# Mutating a minibinder against an Actinomycetes ankyrin

The starting design is a 77-residue minibinder that rests its first and third helices against an ankyrin from Actinomycetes. Every structure here is a computed model of the two proteins together, and every outcome is a prediction drawn from such models, not a measurement.

Target sequence: MPLLHHAIDVEIDSHVQSGEPLHVDATALLLARGADPLRAAGLPAESALDMARRRGHWLAVELIEAQLAARGGATG

Starting design: SKKSKLTLEDLEEAAEKLKPRMQKAKKKFAKKHGGSVAAATGTPPKDPAIRKELVAMLLKPTKEAVKELDKILDQID

Predicted structure:
Amino acid sequence: MPLLHHAIDVEIDSHVQSGEPLHVDATALLLARGADPLRAAGLPAESALDMARRRGHWLAVELIEAQLAARGGATG
Amino acid sequence: SKKSKLTLEDLEEAAEKLKPRMQKAKKKFAKKHGGSVAAATGTPPKDPAIRKELVAMLLKPTKEAVKELDKILDQID
Repeated sequence: MPLLHHAIDVEIDSHVQSGEPLHVDATALLLARGADPLRAAGLPAESALDMARRRGHWLAVELIEAQLAARGGATG
Repeated sequence: SKKSKLTLEDLEEAAEKLKPRMQKAKKKFAKKHGGSVAAATGTPPKDPAIRKELVAMLLKPTKEAVKELDKILDQID
């Protein structure tokens, strides 16, 4: 599992299962180091963004969307 | 430039250092917006401008943490 998918999974799982506050620290670090949130992985394959949306990790969704707007939001 | 491989252990260590900085930023954000921000409870703010403001506040400590992580990865012999 790519590190970005792993980070999202751990962050939301910790929040849901143990009642810990929703964190986004690991996801934010990976995105800042250039991780690709649109890369599909797993079975069935899904992107990190798709996983974040499916799991309800709204902080990860907001961060990913902000980064995508900055990186590849160029309009021709 | 020098090859630096980010391991899960390096990520977890850096994330633990970043976590209290993000909590501080979240508390400042909550105080600014009436002392209760749903981010700590997992519920997103309804106003998209408020959600974007929170993201911007979290990105500041993140950028600093990445610089610190990059220094550590460069110093590993």

Along the binder's helix 1, L8, L11, A15, L18, K19, M22 and K26 meet the target's L3 and its stretch from L22 to L30. A binder loop carrying G42, P44 and P45 lies against target W58. Helix 3 crosses target W58, L59, L63, A28, L29 and A32, with a salt bridge near each end: binder R51 to target E62, and binder D70 to target R33. All mutations are in the binder, and each mutant is built on, and compared with, the best design so far.

1. Q: A15 in helix 1 sits against the target's D25 and A26. What does A15I do? A: Predicted affinity falls. I15 touches only A26, while binder L8 loses target L3 and binder L11 loses target A26 and L30. The branched side chain probably needs more room than this close approach allows, nudging the start of the helix away.

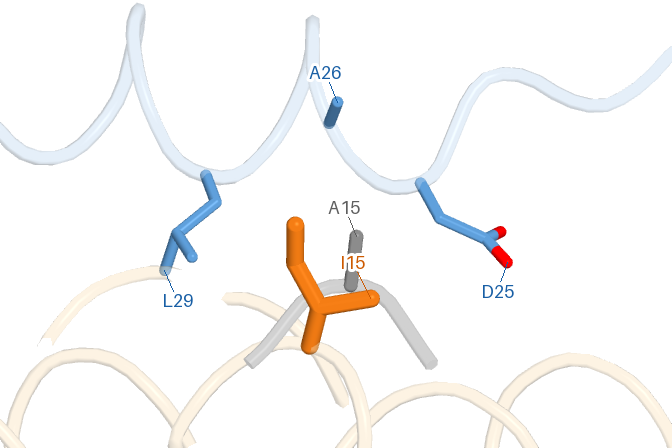
A15I beside target D25, A26 and L29, with the old side chain in gray, the new one in orange and target residues in blue. Here and below, any dashes link polar atoms that lie close in one sampled model; the text counts only contacts that most of the models share.

2. Q: L54 in helix 3 touches the target's W58 and L59. How does L54E fare? A: The calculation strongly disfavors it. E54 keeps W58 but loses L59, and binder A15, L18 and K19 also shed contacts. A likely cause is the cost of taking a charged group out of water and setting it against a hydrophobic patch.

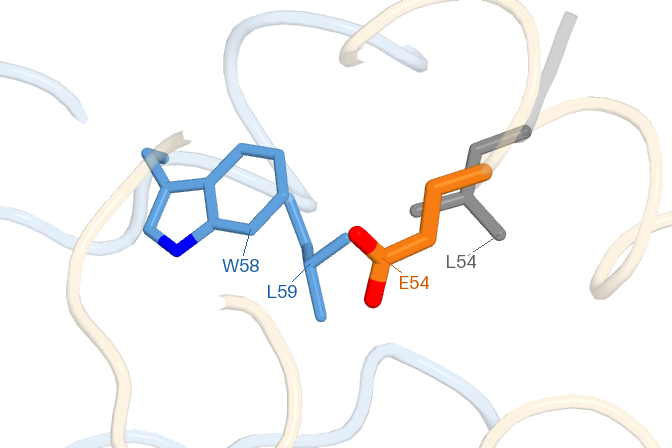
L54E with target W58 and L59.

3. Q: L11 in helix 1 contacts target A26, L29 and L30, T41 in helix 2 grazes target H15, and the loop's P44 leans on target W58. What comes of L11F, T41I and P44N together? A: The combination is predicted to be highly deleterious. The model finds no reliable placement for the binder, so there are no new contacts to read. Crowding at position 11 or losing the rigid proline could contribute, but the effects cannot be separated.

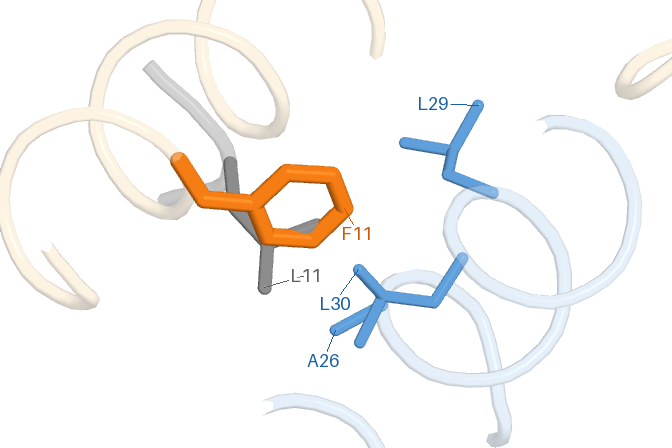
L11F with target A26, L29 and L30.

4. Q: K26 in helix 1 hydrogen-bonds to the backbone of target L22. In helix 3, L58 skims target V24 and L59, and V66 meets target L29 and A32. What about K26R, L58K and V66T? A: Predicted affinity falls sharply, and the binder's position becomes uncertain. Making two hydrophobic positions charged or polar may be costly beside this nonpolar surface, though no single mutation can be blamed.

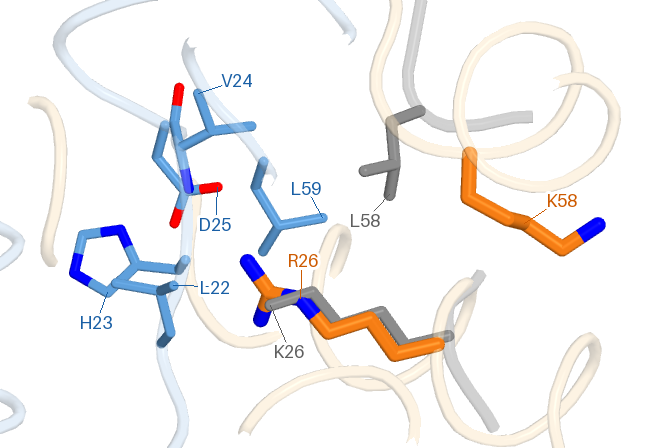
K26R and L58K near target L22, H23, V24, D25 and L59.

5. Q: D70 in helix 3 forms a salt bridge with the target's R33. What happens with D70L? A: It is strongly disfavored by the calculation. No dependable binding arrangement emerges. Leucine cannot pair with arginine's positive charge, which suggests that the salt bridge helps locate this end of the helix.

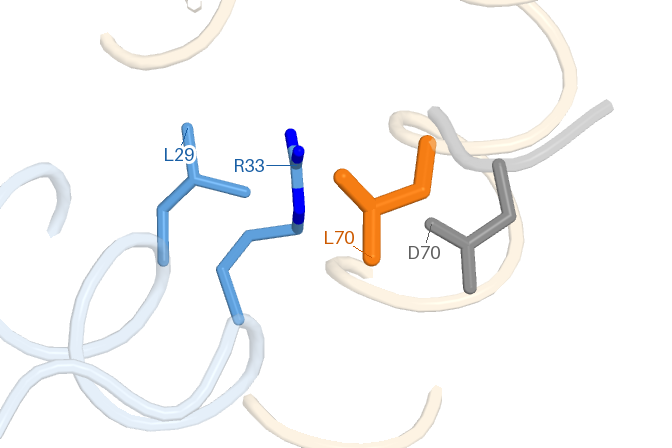
D70L beside target L29 and R33.

6. Q: In helix 1, L8 touches target L3, and L18 touches target D25 and L29; the loop's P45 rests on target W58. How do L8W, L18F and P45F do together? A: They are predicted to be deleterious. W8 spreads over target L3, H6, A7, V10 and A26, and F45 keeps W58, but F18 retains only L29. Binder A15 and K19 lose contacts, and K26 loses its hydrogen bond. The added bulk may unseat helix 1, so that a wider footprint at one spot costs fit elsewhere.

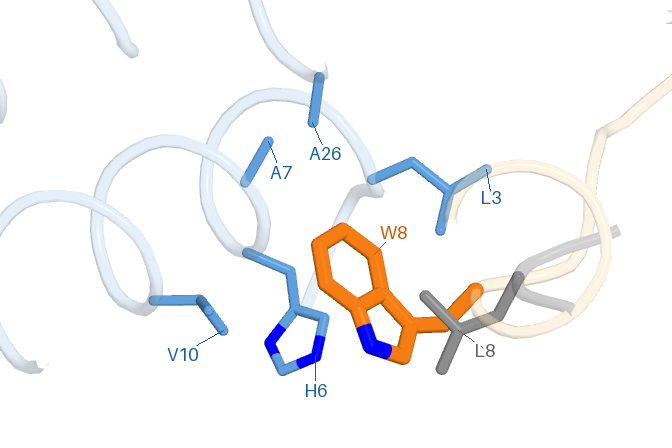
L8W among target L3, H6, A7, V10 and A26.

7. Q: K19 in helix 1 lies against the target's H23 and D25. What is the effect of K19R? A: Predicted affinity rises, and this mutant replaces the starting design as the best design so far. R19 keeps both neighbors and forms a salt bridge with D25, while binder L6 picks up target L3. The charge is unchanged, so arginine's longer reach and broad guanidinium group probably meet the carboxylate better.

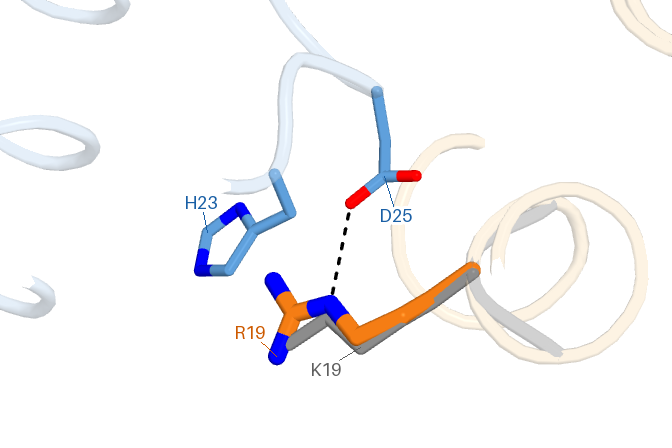
K19R with target H23 and D25.

8. Q: With K19R carried forward, M22 in helix 1 contacts target V24 and D25. What does M22F bring? A: Predicted affinity falls steeply. F22 keeps D25 and trades V24 for target A28, and binder L18 comes off D25. A rigid ring seems to fit poorly where the slimmer methionine sits.

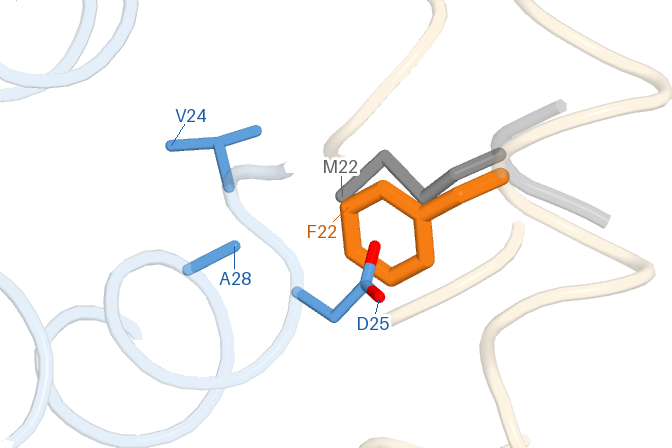
M22F beside target V24, D25 and A28.

9. Q: K26 in helix 1 bonds to the backbone of target L22, the loop's G42 makes a backbone hydrogen bond to target W58, and T62 in helix 3 touches target A28. What follows from K26I, G42S and T62S? A: The set is predicted to be strongly deleterious. Both hydrogen bonds give way to glancing contacts, although S62 keeps A28, binder T41 gains target L22 and binder V66 gains target R33. The lost bonds plausibly outweigh the new packing, but each mutation's share is unknown.

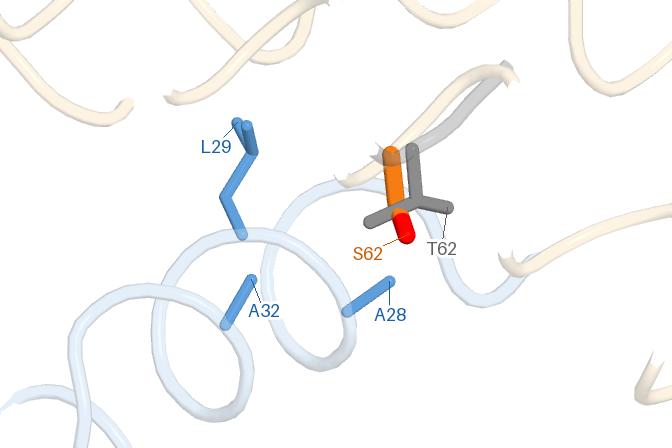
T62S with target A28, L29 and A32.

10. Q: In helix 3 of the best design so far, V55 touches target E62, while K63 and Q75 have no lasting contact with the target. What do V55I, K63R and Q75K change? A: Together they are predicted to be neutral, and they are not kept. I55 reaches target L63 as well as E62, while R63 and K75 still find no regular partner. The interface probably changes too little to matter.

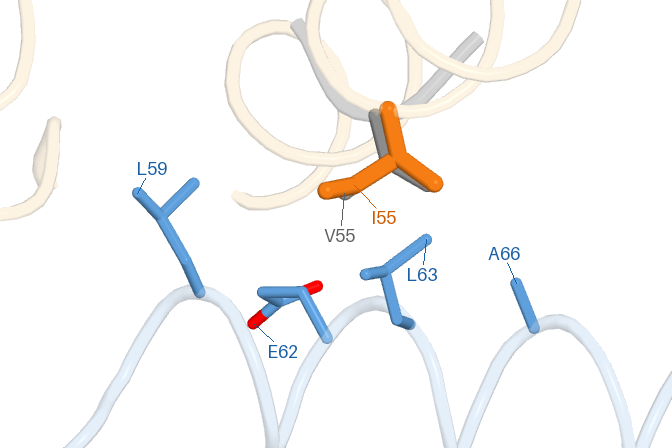
V55I near target L59, E62, L63 and A66.

11. Q: What does V55I do alone, at that same helix 3 position against target E62? A: Predicted affinity stays about level, and valine remains. I55 again adds target L63. The site appears to accept an extra methyl group without rewarding it, and the previous mutant's other changes were evidently not masking a benefit.

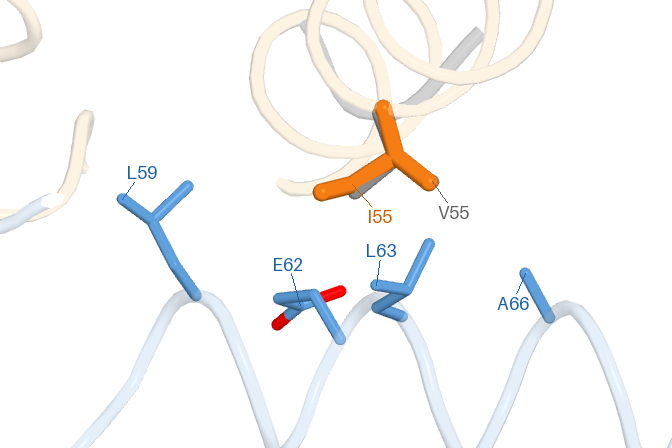
The single mutation V55I with target L59, E62, L63 and A66.

12. Q: How does D70W fare, replacing the helix 3 aspartate that pairs with target R33? A: The calculation disfavors it. W70 lies against R33, but the salt bridge is gone. An aromatic face can interact with arginine, which might explain why the penalty is milder than for D70L, although that mutant lacked K19R. Neither replacement matches the acid.

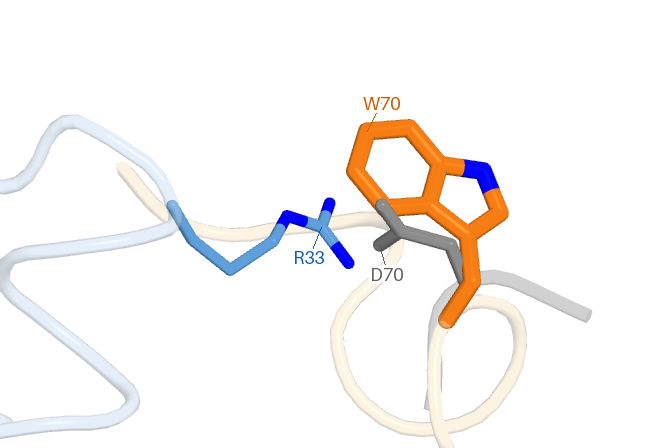
D70W next to target R33.

13. Q: R19 in helix 1 touches target H23 and pairs with target D25. In helix 3, V66 rests on target L29 and L73 just brushes target R33. What about R19Q, V66G and L73Q? A: Predicted affinity falls a long way. Q19 still touches D25 but loses H23 and the salt bridge, while G66 and Q73 scarcely reach their neighbors. Binder L6 and L11 lose contacts, though binder A39 gains target W58. The missing charge pair and glycine's poor packing and helix propensity could all contribute.

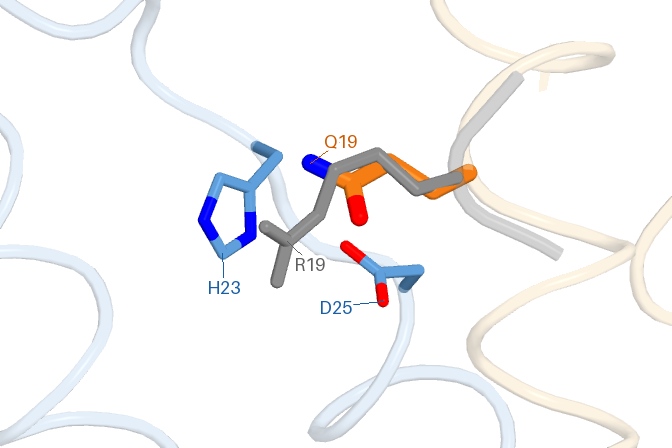
R19Q with target H23 and D25.

14. Q: Binder L59 in helix 3 touches target L63, while its neighbor K60 and S4 in the N-terminal loop make no consistent contact. What results from S4K, L59M and K60R? A: The mutant is favored by the calculation and becomes the best design so far, with all three mutations carried forward. The backbone of K4 hydrogen-bonds to target R33, M59 spans target A32 and L63, and R60 remains unengaged. Binder L6 also gains target R33, R19 hydrogen-bonds to target H23, and V55 reaches target A66. Methionine's reach and a better-seated N-terminus are both plausible reasons, but neither is tested alone.

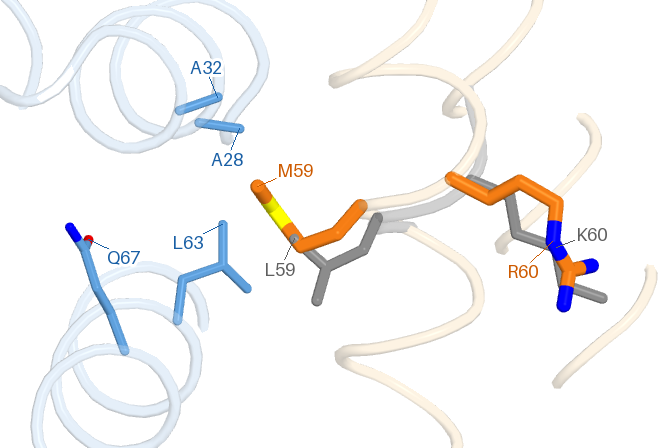
L59M and K60R near target A28, A32, L63 and Q67.

15. Q: K26 in helix 1 still hydrogen-bonds to the backbone of target L22. What does K26I do by itself? A: It is predicted to be deleterious. I26 only grazes L22, binder L6 loses target R33 and binder M59 loses target A32. Binder L54 gains target L59, but binder K3 comes near the like-charged R33. Isoleucine's side chain cannot donate a hydrogen bond, so the mutation probably removes a tether for this end of the helix.

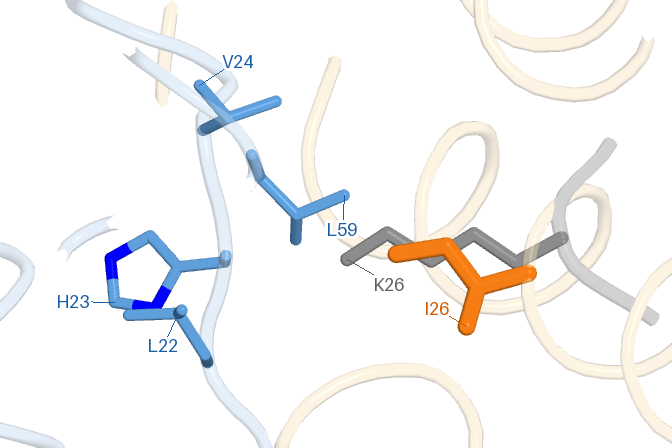
K26I with target L22, H23, V24 and L59.

16. Q: P20 lies within helix 1 and has no persistent contact with the target. How does P20A turn out? A: Predicted affinity falls sharply. A20 has no regular partner either, yet binder K4 and L6 lose target R33, and binder L8 loses target L3. Binder R51 and L54 gain packing on target W58 and L59, respectively. Local contacts do not explain this; perhaps proline bends the helix in a way that brings the N-terminal end to the target.

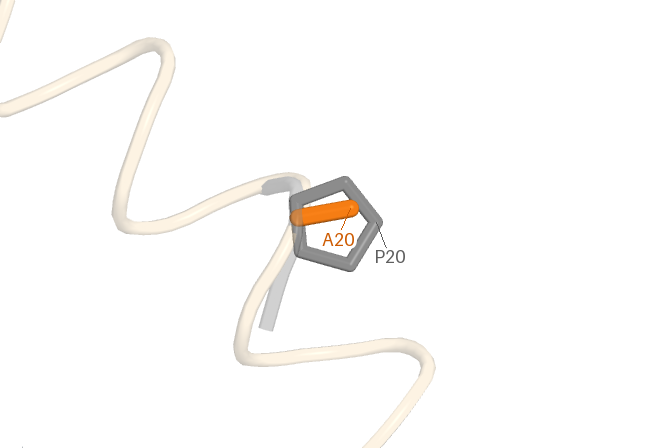
P20A, with no target residue close enough to be drawn.

17. Q: A39 in helix 2 lightly brushes the target's W58. What happens with A39P? A: The calculation shows no clear preference, so alanine stays. P39 sits more fully against W58. Proline rings often pack well on aromatic ones, but this contact at the edge of the interface seems to add little.

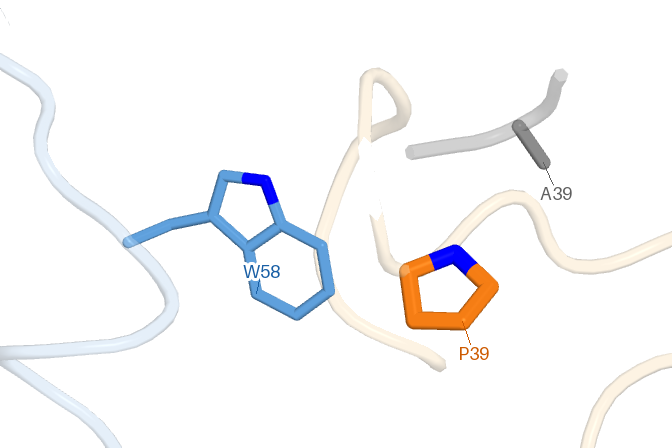
A39P beside target W58, with the old binder laid onto the new pose.

18. Q: L8 near the start of helix 1 now touches target L3 and H6. What does L8Y do? A: It is disfavored by the calculation. Y8 keeps the same partners, while binder R19 loses its hydrogen bond to target H23. The larger ring may shift the helix, an idea consistent with the contacts lost farther along it in the mutant containing L8W.

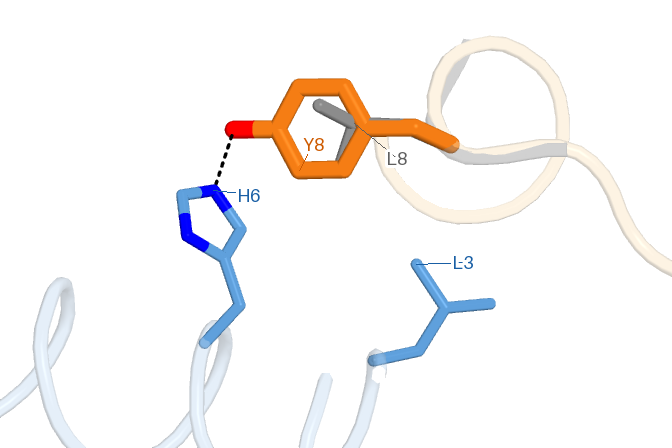
L8Y with target L3 and H6.

19. Q: M22 in helix 1 rests on target V24 and D25. What is the effect of M22I? A: It is predicted to be neutral, and methionine is retained. I22 makes only faint contact with D25, and binder K3 approaches the positively charged target R33. Taken with M22F, this suggests that the position tolerates lost packing much better than a bulky ring.

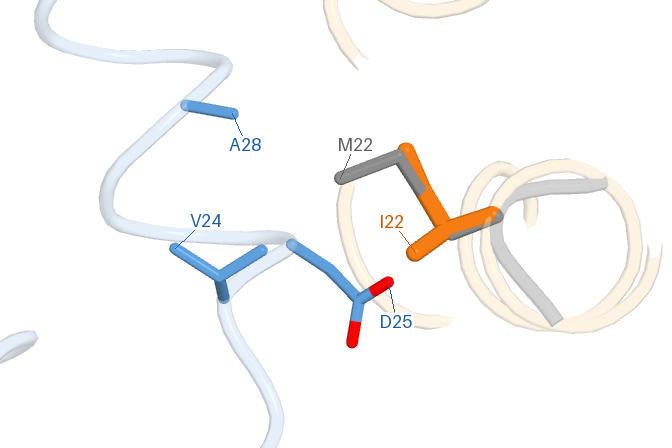
M22I near target V24, D25 and A28.

The best design overall is mutant 14, which carries S4K, K19R, L59M and K60R. The calculation strongly favors it over the starting design, and its interface is modelled with confidence.

Final design: SKKKKLTLEDLEEAAEKLRPRMQKAKKKFAKKHGGSVAAATGTPPKDPAIRKELVAMLMRPTKEAVKELDKILDQID

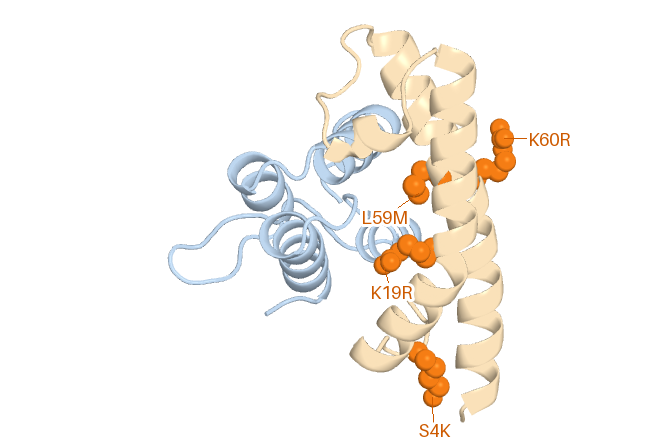
The whole final complex, with the target in pale blue, the binder in pale orange and the side chains that differ from the start as orange spheres.

So what does this target want from a binder? The predictions favor matched polar partners around a hydrophobic center. On the binder, that means arginine at 19 for target D25 and H23, lysine at 26 for the backbone of target L22, and aspartate at 70 for target R33. Binder R51 also pairs with target E62, though no mutant tests it.

Between those partners, the favored design uses small or aliphatic side chains. Binder L8 covers target L3 and H6, while L11, A15, L18 and M22 follow the target from V24 to L30. Binder L54, P44 and P45 lie against target W58, V55 meets target E62, L63 and A66, and T62 and V66 share target L29. Binder M59, spanning target A32 and L63, and K4, with its backbone bond to target R33, are favored as a group with R60.

The predictions argue against extra bulk at binder position 15, aromatic rings at 8 or 22, an acid at 54, and hydrophobic replacements at 26 or 70. Added packing at 39 or 55 brings no clear predicted gain. They also favor keeping binder P20, which has no steady contact of its own but may set the shape that lets its helix fit.